Binding the archaeal signal recognition particle 19 kDa protein: what helps a nanobody, one substitution at a time

What is the target? It is the signal recognition particle 19 kDa protein from Archaea, possibly one domain of it, and a part of the RNA-protein machine that helps deliver newly made proteins to membranes. The binder is a nanobody of 119 residues. All structures and binding outcomes described here come from computation; none has been measured in the laboratory.

Target sequence: MRENQGLGLRKRDIFIVYPEYFDSKLTRREGRRVPLNLAVPNPRIDELVSVARKLGWRVSVEADAAYPRCWWNRRGRLVVEKNVMKKGKAILTMARGLKGLRGAK

Starting binder sequence: QVQLVESGGGLVQAGGSLRLSCGASGTISIFFYRGWYRQASGKQRELVASIFDDGDTQYADSVKGRFTISRDNAKNTVYLQMNSLKPEDTAVYYCKAVDFSGSDADDYWGQGTQVTVSS

Predicted starting complex, target first:
């Protein structure tokens, strides 16, 4: 029996974060993944990058990516190299950072 | 108006230990994020370890199991306990603090402290 190895998964351990996860104008069914009190209106990919870099995360941007349920809005996505923080906690941490960034003025 | 001051760097033999400290001055009592970074000669500055206001930590793979970040909020100080040091750990170590609660999202950096690990 031959073992198949997935292409790409062998070379890095990553997770994907979309701006829609943090958007207070979206319902959870539409893609929001954080409570409203941790969400911001119209989050942008450049804001996610700023927070990630301030926190020392290694990230890259796929600027033309669209969240599947918002295919008409290509807000990009953040490719996060896996760190000690699981994706769920990382999402909540990013949300707190975005709220902080927006609250600065 | 926040100043970060590192201490505890120096020369140590491979296999040895050092404890770095980073005290923060000013009126901010708890930062959202405190981290240790290092920059070896000719290399980019890299994250070593960090601790968030809720106590969660993260570590670079290269130091996991050997380094431990901790904090003392009463003293507004974070520590990096570095055990089982290797020559590859030689670098200038910088502490960083991030505060999102003010009118600006400010990054604060210390001046750096040299850590040299001899073989």
């Amino acid at each position: 029996m031959r073992e198949n190895q997935g292409l790409g998964l062998r070379k890095r351990d990553i997770f994907i974060v979309y701006p829609e996860y943090f958007d207070s104008k979206l319902t959870r069914r539409e893609g929001r993944r954080v409570p409203l009190n941790l969400a911001v209106p119209n989050p942008r990919i450049d804001e996610l990058v700023s927070v990630a870099r301030k926190l020392g995360w290694r990230v890259s941007v796929e600027a033309d990516a669209a969240y599947p349920r918002c295919w008409w809005n290509r807000r990009g996505r953040l490719v996060v190299e896996k760190n000690v923080m699981k994706k769920g906690k990382a999402i909540l941490t990013m949300a707190r950072g975005l709220k902080g960034l927006r609250g600065a003025k | 108006q926040v100043q970060l001051v590192e201490s505890g760097g120096g020369l140590v033999q491979a296999g040895g230990s050092l404890r770095l400290s980073c005290g923060a001055s000013g009126t901010i009592s708890i930062f959202f994020y405190r981290g240790w970074y290092r920059q070896a000669s000719g290399k980019q500055r890299e994250l070593v370890a960090s601790i968030f206001d809720d106590g969660d930590t993260q570590y670079a793979d290269s130091v996991k199991g050997r380094f431990t970040i901790s904090r003392d909020n009463a003293k507004n100080t974070v520590y990096l306990q570095m055990n089982s040091l290797k020559p590859e750990d030689t670098a200038v170590y910088y502490c960083k603090a991030v505060d999102f609660s003010g009118s600006d999202a400010d990054d604060y950096w210390g001046q750096g402290t040299q850590v040299t690990v001899s073989s």

Where does the binder sit? The target's site combines helix residues (S50, V51, K54, L55, K89, T93, R96, G97, G100, L101) with loop residues (G56, V84, M85, G103, A104, K105). It offers greasy patches, small glycines and several positive charges. The starting binder answers with aromatics and acids. Its F32 and Y33 in CDR1, F52 in CDR2 and F100 in CDR3 pack there, while D53 and D54 pair with the target's R96, D56 with K89, and D107 with K54.

What happens when T57→F in CDR2 is joined by S103→D in CDR3? The predicted effect is strongly negative, and the starting design stays the current lead. Neither original residue has a steady contact with the target, and the modelled variant settles into no reliable position. The contacts therefore don't explain the loss, and the pair can't be separated.

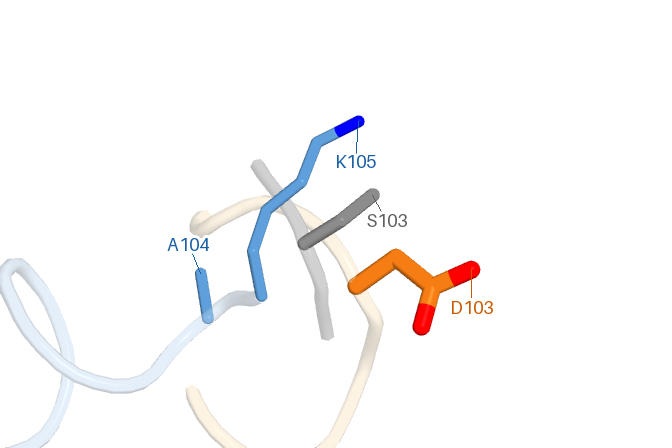
Close-up of S103→D, with the old side chain gray, the new one orange, and the target's A104 and K105 blue. Each close-up shows one of several predicted models, with close polar atoms joined by dashes; a bond that most other predictions lack is treated as absent in the text.

What if Y33→W, D56→L and F100→S are made together, touching all three CDRs? This is a far poorer predicted binder, so none is kept. In the lead, Y33 packs on the target's L55 and its side chain hydrogen-bonds to that residue's backbone, D56 pairs with K89, and F100 covers K54, G97, G100 and L101. The variant has no dependable pose. Leucine can't replace an acid's charge, nor serine a phenyl ring's greasy surface, which may both matter, but this step doesn't say which change does the harm.

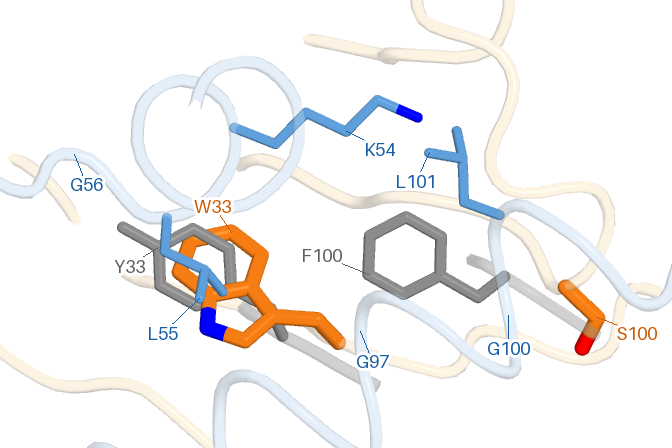
Close-up of F100→S and Y33→W with the target's K54, L55, G56, G97, G100 and L101.

What do S103→G and D104→K do, side by side in CDR3? Predicted binding is improved, and both substitutions carry forward into a new current lead. Neither old residue touches the target steadily. G103 now makes slight contact with the target's G100, L101 and G103, and K104 with G100 and L101, while the binder's A105 begins to pack on K54. Glycine's small size may let the loop come closer, though the pair is tested only together.

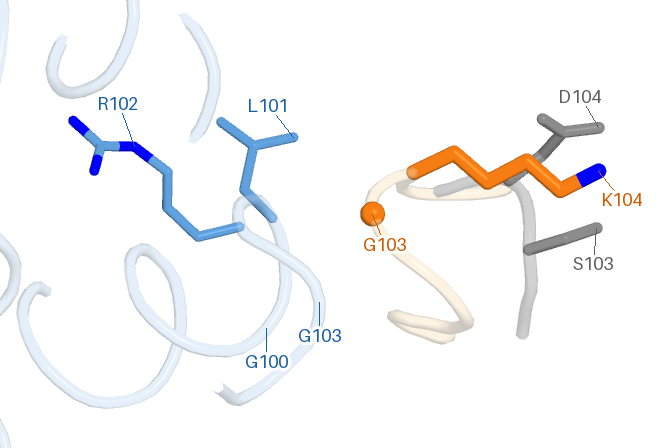
Close-up of S103→G and D104→K, the old binder laid onto the new pose, with the target's G100, L101, R102 and G103.

Can I30→S in CDR1 and D107→L in CDR3 add to that? Together they are expected to make a stronger binder, and both are kept. Position 30 has no steady contact before or after. D107 gives up its salt bridge with the target's K54, but L107 still packs there, perhaps against the greasy part of the lysine chain. Elsewhere F32 gains T93, F100 gains L55, and the pairing with K89 passes from D56 to D54, while framework residue Y37 loses its hold on G56.

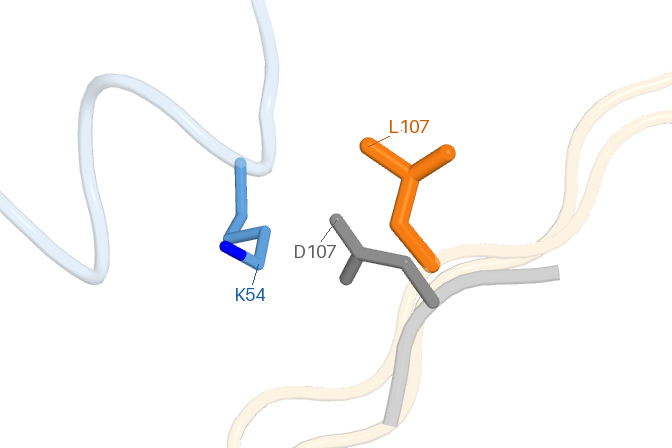
Close-up of D107→L with the target's K54.

How does the current lead respond to F32→Y in CDR1? It is predicted to bind far more weakly, and F32 stays. The phenylalanine packs on the target's L55, T93, R96 and G97; with tyrosine, no trustworthy pose emerges. The two side chains differ only by a hydroxyl, so this largely greasy spot may have no good place for the added polar group.

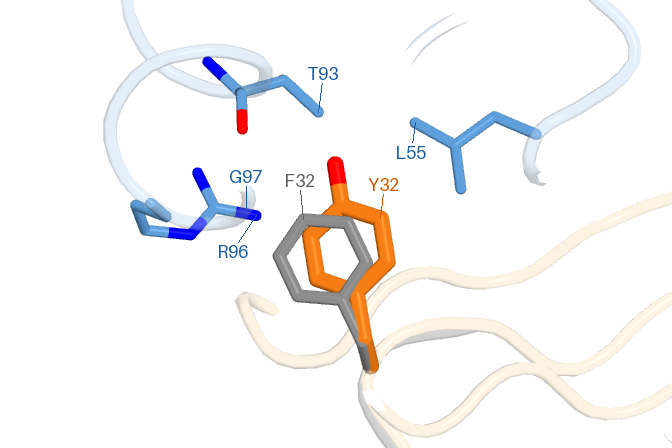
Close-up of F32→Y, the variant laid onto the earlier design's pose, with the target's L55, T93, R96 and G97.

What about Q58→R in CDR2 with F100→L in CDR3? The predicted effect is negative, and heavily so; the lead is unchanged. Q58 packs on the target's V84, and F100 reaches V51, K54, L55, G97 and G100, with a backbone-to-backbone hydrogen bond to L101. The variant's placement is unreliable. Leucine is greasy but lacks the flat ring, and arginine brings positive charge to a site already rich in it; either could be at fault.

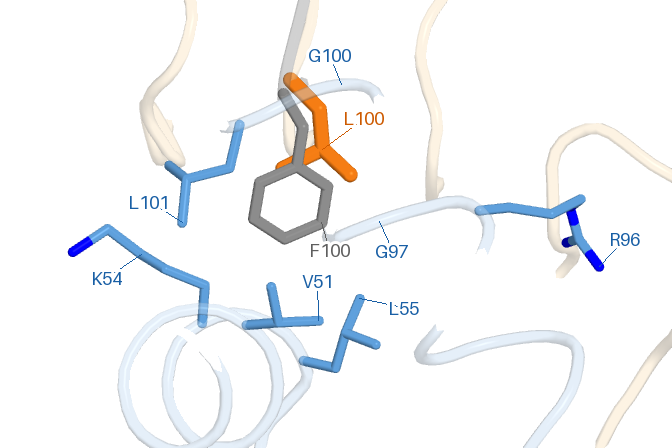
Close-up of F100→L, the variant laid onto the earlier design's pose, with the target's V51, K54, L55, R96, G97, G100 and L101.

Does D53→V in CDR2 suit the site? It gives a much poorer predicted binder, so the aspartate remains. D53 forms a salt bridge with the target's R96, and the valine variant finds no convincing pose. An uncharged side chain can't make that pairing, which probably accounts for much of the loss.

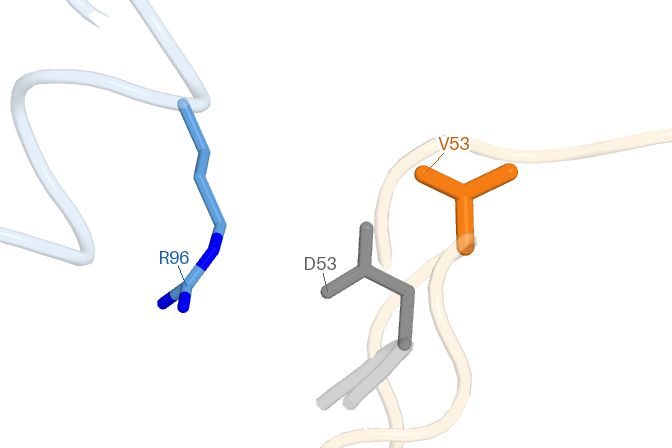
Close-up of D53→V with the target's R96.

Is an acid acceptable in CDR1, as Y33→E? Predicted binding is essentially unchanged, and the lead keeps its tyrosine. Y33 packs on the target's L55, whereas E33 only grazes K54 and L55. D56 regains its bridge to K89 as D54 loses its own, the backbone of T57 hydrogen-bonds to K89, and F52 leaves L55. The glutamate's attraction to nearby K54 may offset the lost ring packing.

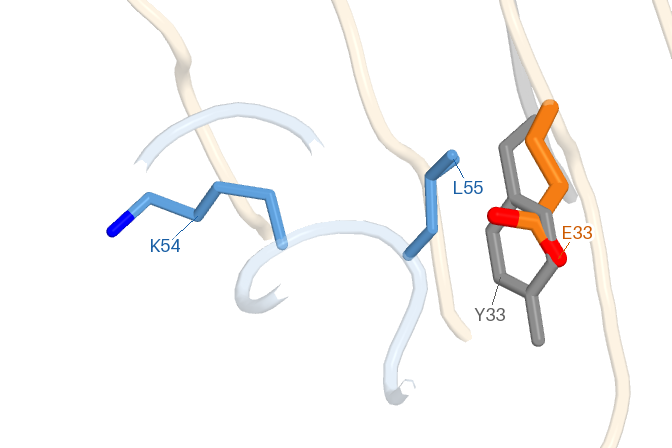
Close-up of Y33→E with the target's K54 and L55.

Would a larger greasy side chain serve at position 53, as D53→I? The variant is expected to be a far weaker binder, and D53 stays. The salt bridge with the target's R96 is again what the aspartate supplies, and again the variant has no credible pose. Isoleucine's extra bulk over valine doesn't restore a charge, which fits the view that charge is what counts here.

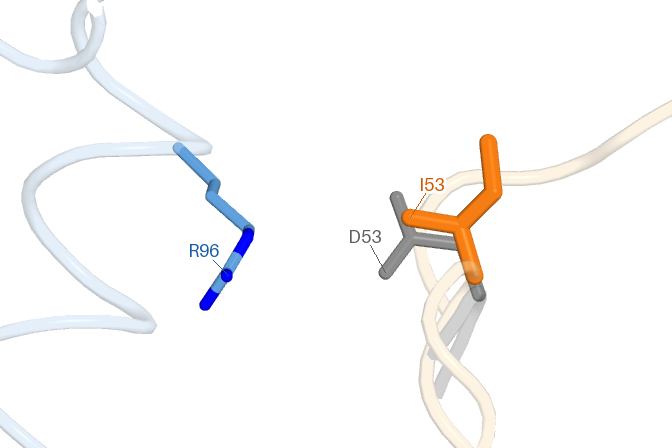
Close-up of D53→I with the target's R96.

What does Q58→M do in CDR2? Predicted binding is reduced, clearly but not drastically, and the glutamine is retained. Q58 packs on the target's V84, while M58 packs on V84, M85 and K89, and D56 regains its bridge to K89. The contacts look richer, not poorer, so they don't explain this result.

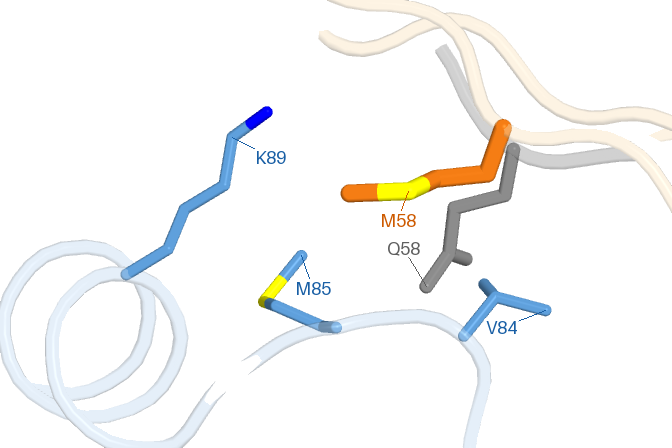
Close-up of Q58→M with the target's V84, M85 and K89.

And F32→D in CDR1? It is predicted to bind far more weakly, leaving the lead as it is. F32's packing on the target's L55, T93, R96 and G97 has no counterpart in a reliable model of the variant. Aspartate could in principle attract R96, but it is small and charged, a likely mismatch for a spot that holds a greasy ring.

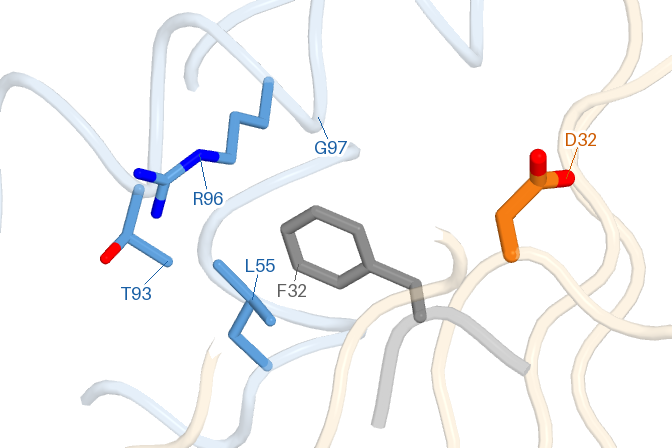
Close-up of F32→D with the target's L55, T93, R96 and G97.

What if Y33→E, F52→V and F100→L are combined across the three CDRs? The predicted effect is severely negative, and all three are dropped. Y33 packs on the target's L55, F52 on L55, M85 and T93, and F100 on V51, K54, L55, G97 and G100; the variant has no settled pose. Since Y33→E alone changes little on this same lead, suspicion falls on the loss of one or both phenylalanine rings.

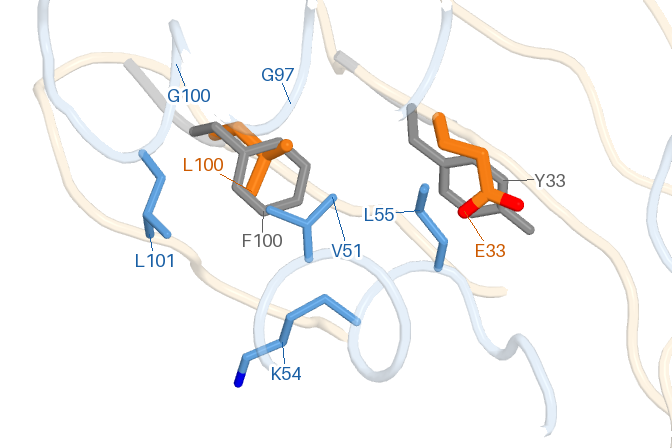
Close-up of F100→L and Y33→E with the target's V51, K54, L55, G97, G100 and L101.

Can D99→L in CDR3 matter, at a position with no steady contact? It is a better predicted binder, and L99 joins the current lead. The leucine doesn't touch the target steadily either. Around it, D53 adds packing on the target's R96, D56 takes over the K89 bridge from D54, and the backbone of A105 hydrogen-bonds to K54, while F100 loses V51 and K54. These mixed shifts don't clearly explain the gain.

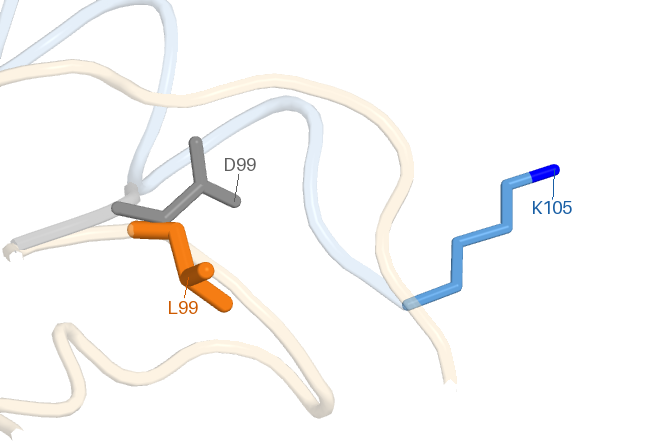
Close-up of D99→L with the target's K105.

What follows from D54→I in CDR2 with D106→S and L107→E in CDR3? Predicted binding is improved, and all three are carried forward. D54 packs on and pairs with the target's R96; I54 keeps only the packing. S106 lightly touches K54, and E107 packs on K54 as L107 did. F100 regains V51, K54 and L55, though D53's packing on R96 and A105's backbone bond are lost. With D53 still paired to R96, a second acid there may be dispensable, but no single change earns the credit.

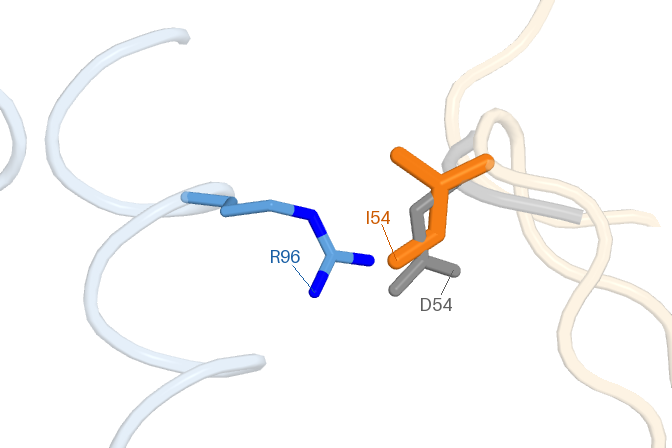
Close-up of D54→I with the target's R96.

How does this lead take D56→S in CDR2 with E107→D in CDR3? It becomes a far poorer predicted binder, and neither is kept. D56 packs on and pairs with the target's K89, and E107 packs on K54; the variant has no firm pose. Serine has no charge to offer K89, whereas aspartate keeps the acid at 107, so the first change is the likelier culprit, though this isn't isolated.

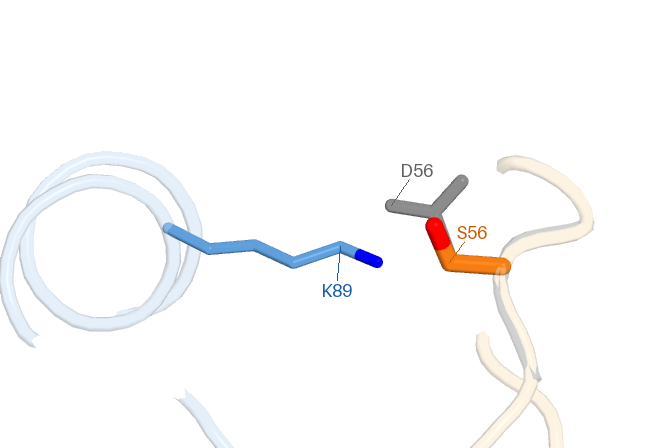
Close-up of D56→S, the variant laid onto the earlier design's pose, with the target's K89.

What if Y33→E is joined by F52→K and I54→N in CDR2? The combination is expected to bind far more weakly, and the lead stands. Y33 on L55, F52 on L55, M85 and T93, and I54 on R96 are all given up as the binder shifts to a different pose. There E33 lacks a steady contact, N54 packs on the target's R53, and K52 hydrogen-bonds to S60 but lies near R58. That closeness of like charges is probably unfavorable.

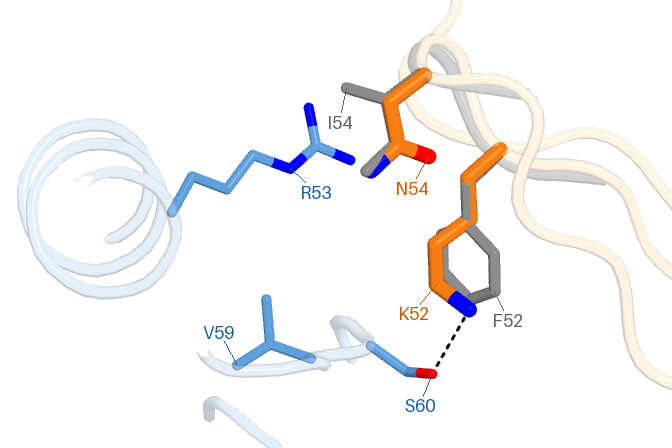
Close-up of F52→K and I54→N, the old binder laid onto the new pose, with the target's R53, V59 and S60.

Does CDR1 need the tyrosine hydroxyl, or will Y33→F do? Predicted binding is about the same, and Y33 is kept. Either ring packs on the target's L55, although A105 loses its packing on S50. The hydroxyl makes no listed hydrogen bond in this lead, which may be why removing it costs little.

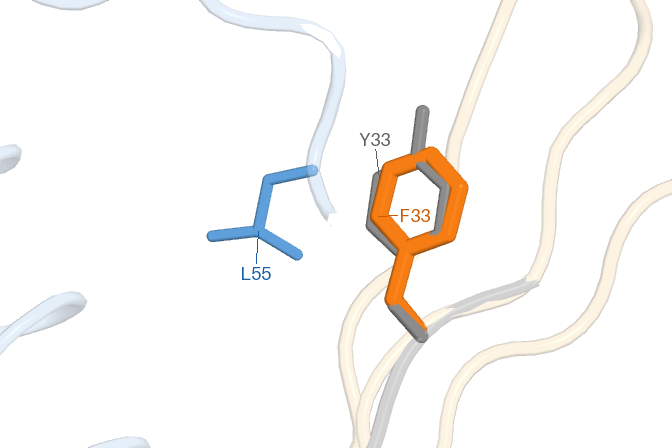
Close-up of Y33→F with the target's L55.

And F32→Y in CDR1, made on this newer lead? The predicted effect is strongly negative, and F32 remains. The phenylalanine's partners are the target's L55, T93, R96 and G97, as before, and the tyrosine variant has no dependable pose. The added hydroxyl appears unwelcome here even with the surrounding loops altered.

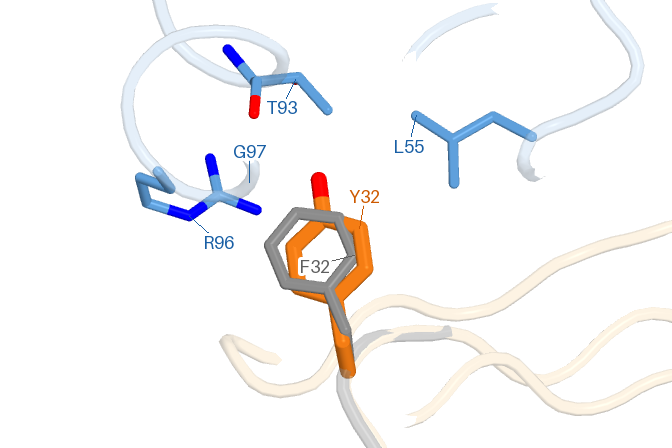
Close-up of F32→Y, the variant laid onto the earlier design's pose, with the target's L55, T93, R96 and G97.

Which design finishes best? It is the lead that carries I30→S, D54→I, D99→L, S103→G, D104→K, D106→S and D107→E relative to the start, and it is predicted to bind far more tightly than the starting design.

Final binder sequence: QVQLVESGGGLVQAGGSLRLSCGASGTISSFFYRGWYRQASGKQRELVASIFDIGDTQYADSVKGRFTISRDNAKNTVYLQMNSLKPEDTAVYYCKAVLFSGGKASEYWGQGTQVTVSS

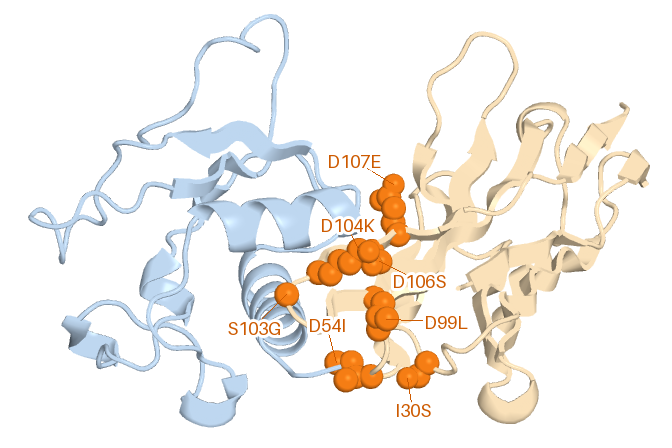
The whole final complex, with the target pale blue, the binder pale orange, and the side chains that differ from the start shown as orange spheres.

What, then, does this target want from a binder? The predictions favor phenylalanine at position 32, where tyrosine and aspartate each fail alone, and an acid at 53 facing the target's R96, where valine and isoleucine each fail alone. They also suggest, less firmly because the changes came in combinations, keeping phenylalanine at 52 and 100 against the greasy helix surface and an acid at 56 for K89. Position 33 is forgiving: tyrosine, phenylalanine and glutamate come out about equal. Glutamine at 58 is preferred to methionine.

Where is there room to change? Isoleucine at 54 and either leucine or glutamate at 107 appear in improved combinations, so not every acid near a positive charge is needed. Leucine at 99 helps on its own for reasons the contacts don't show, and glycine at 103 with lysine at 104 helps as a pair. What the predictions advise against is removing the ring at 32 or the charge at 53, and, more tentatively, placing a lysine at 52.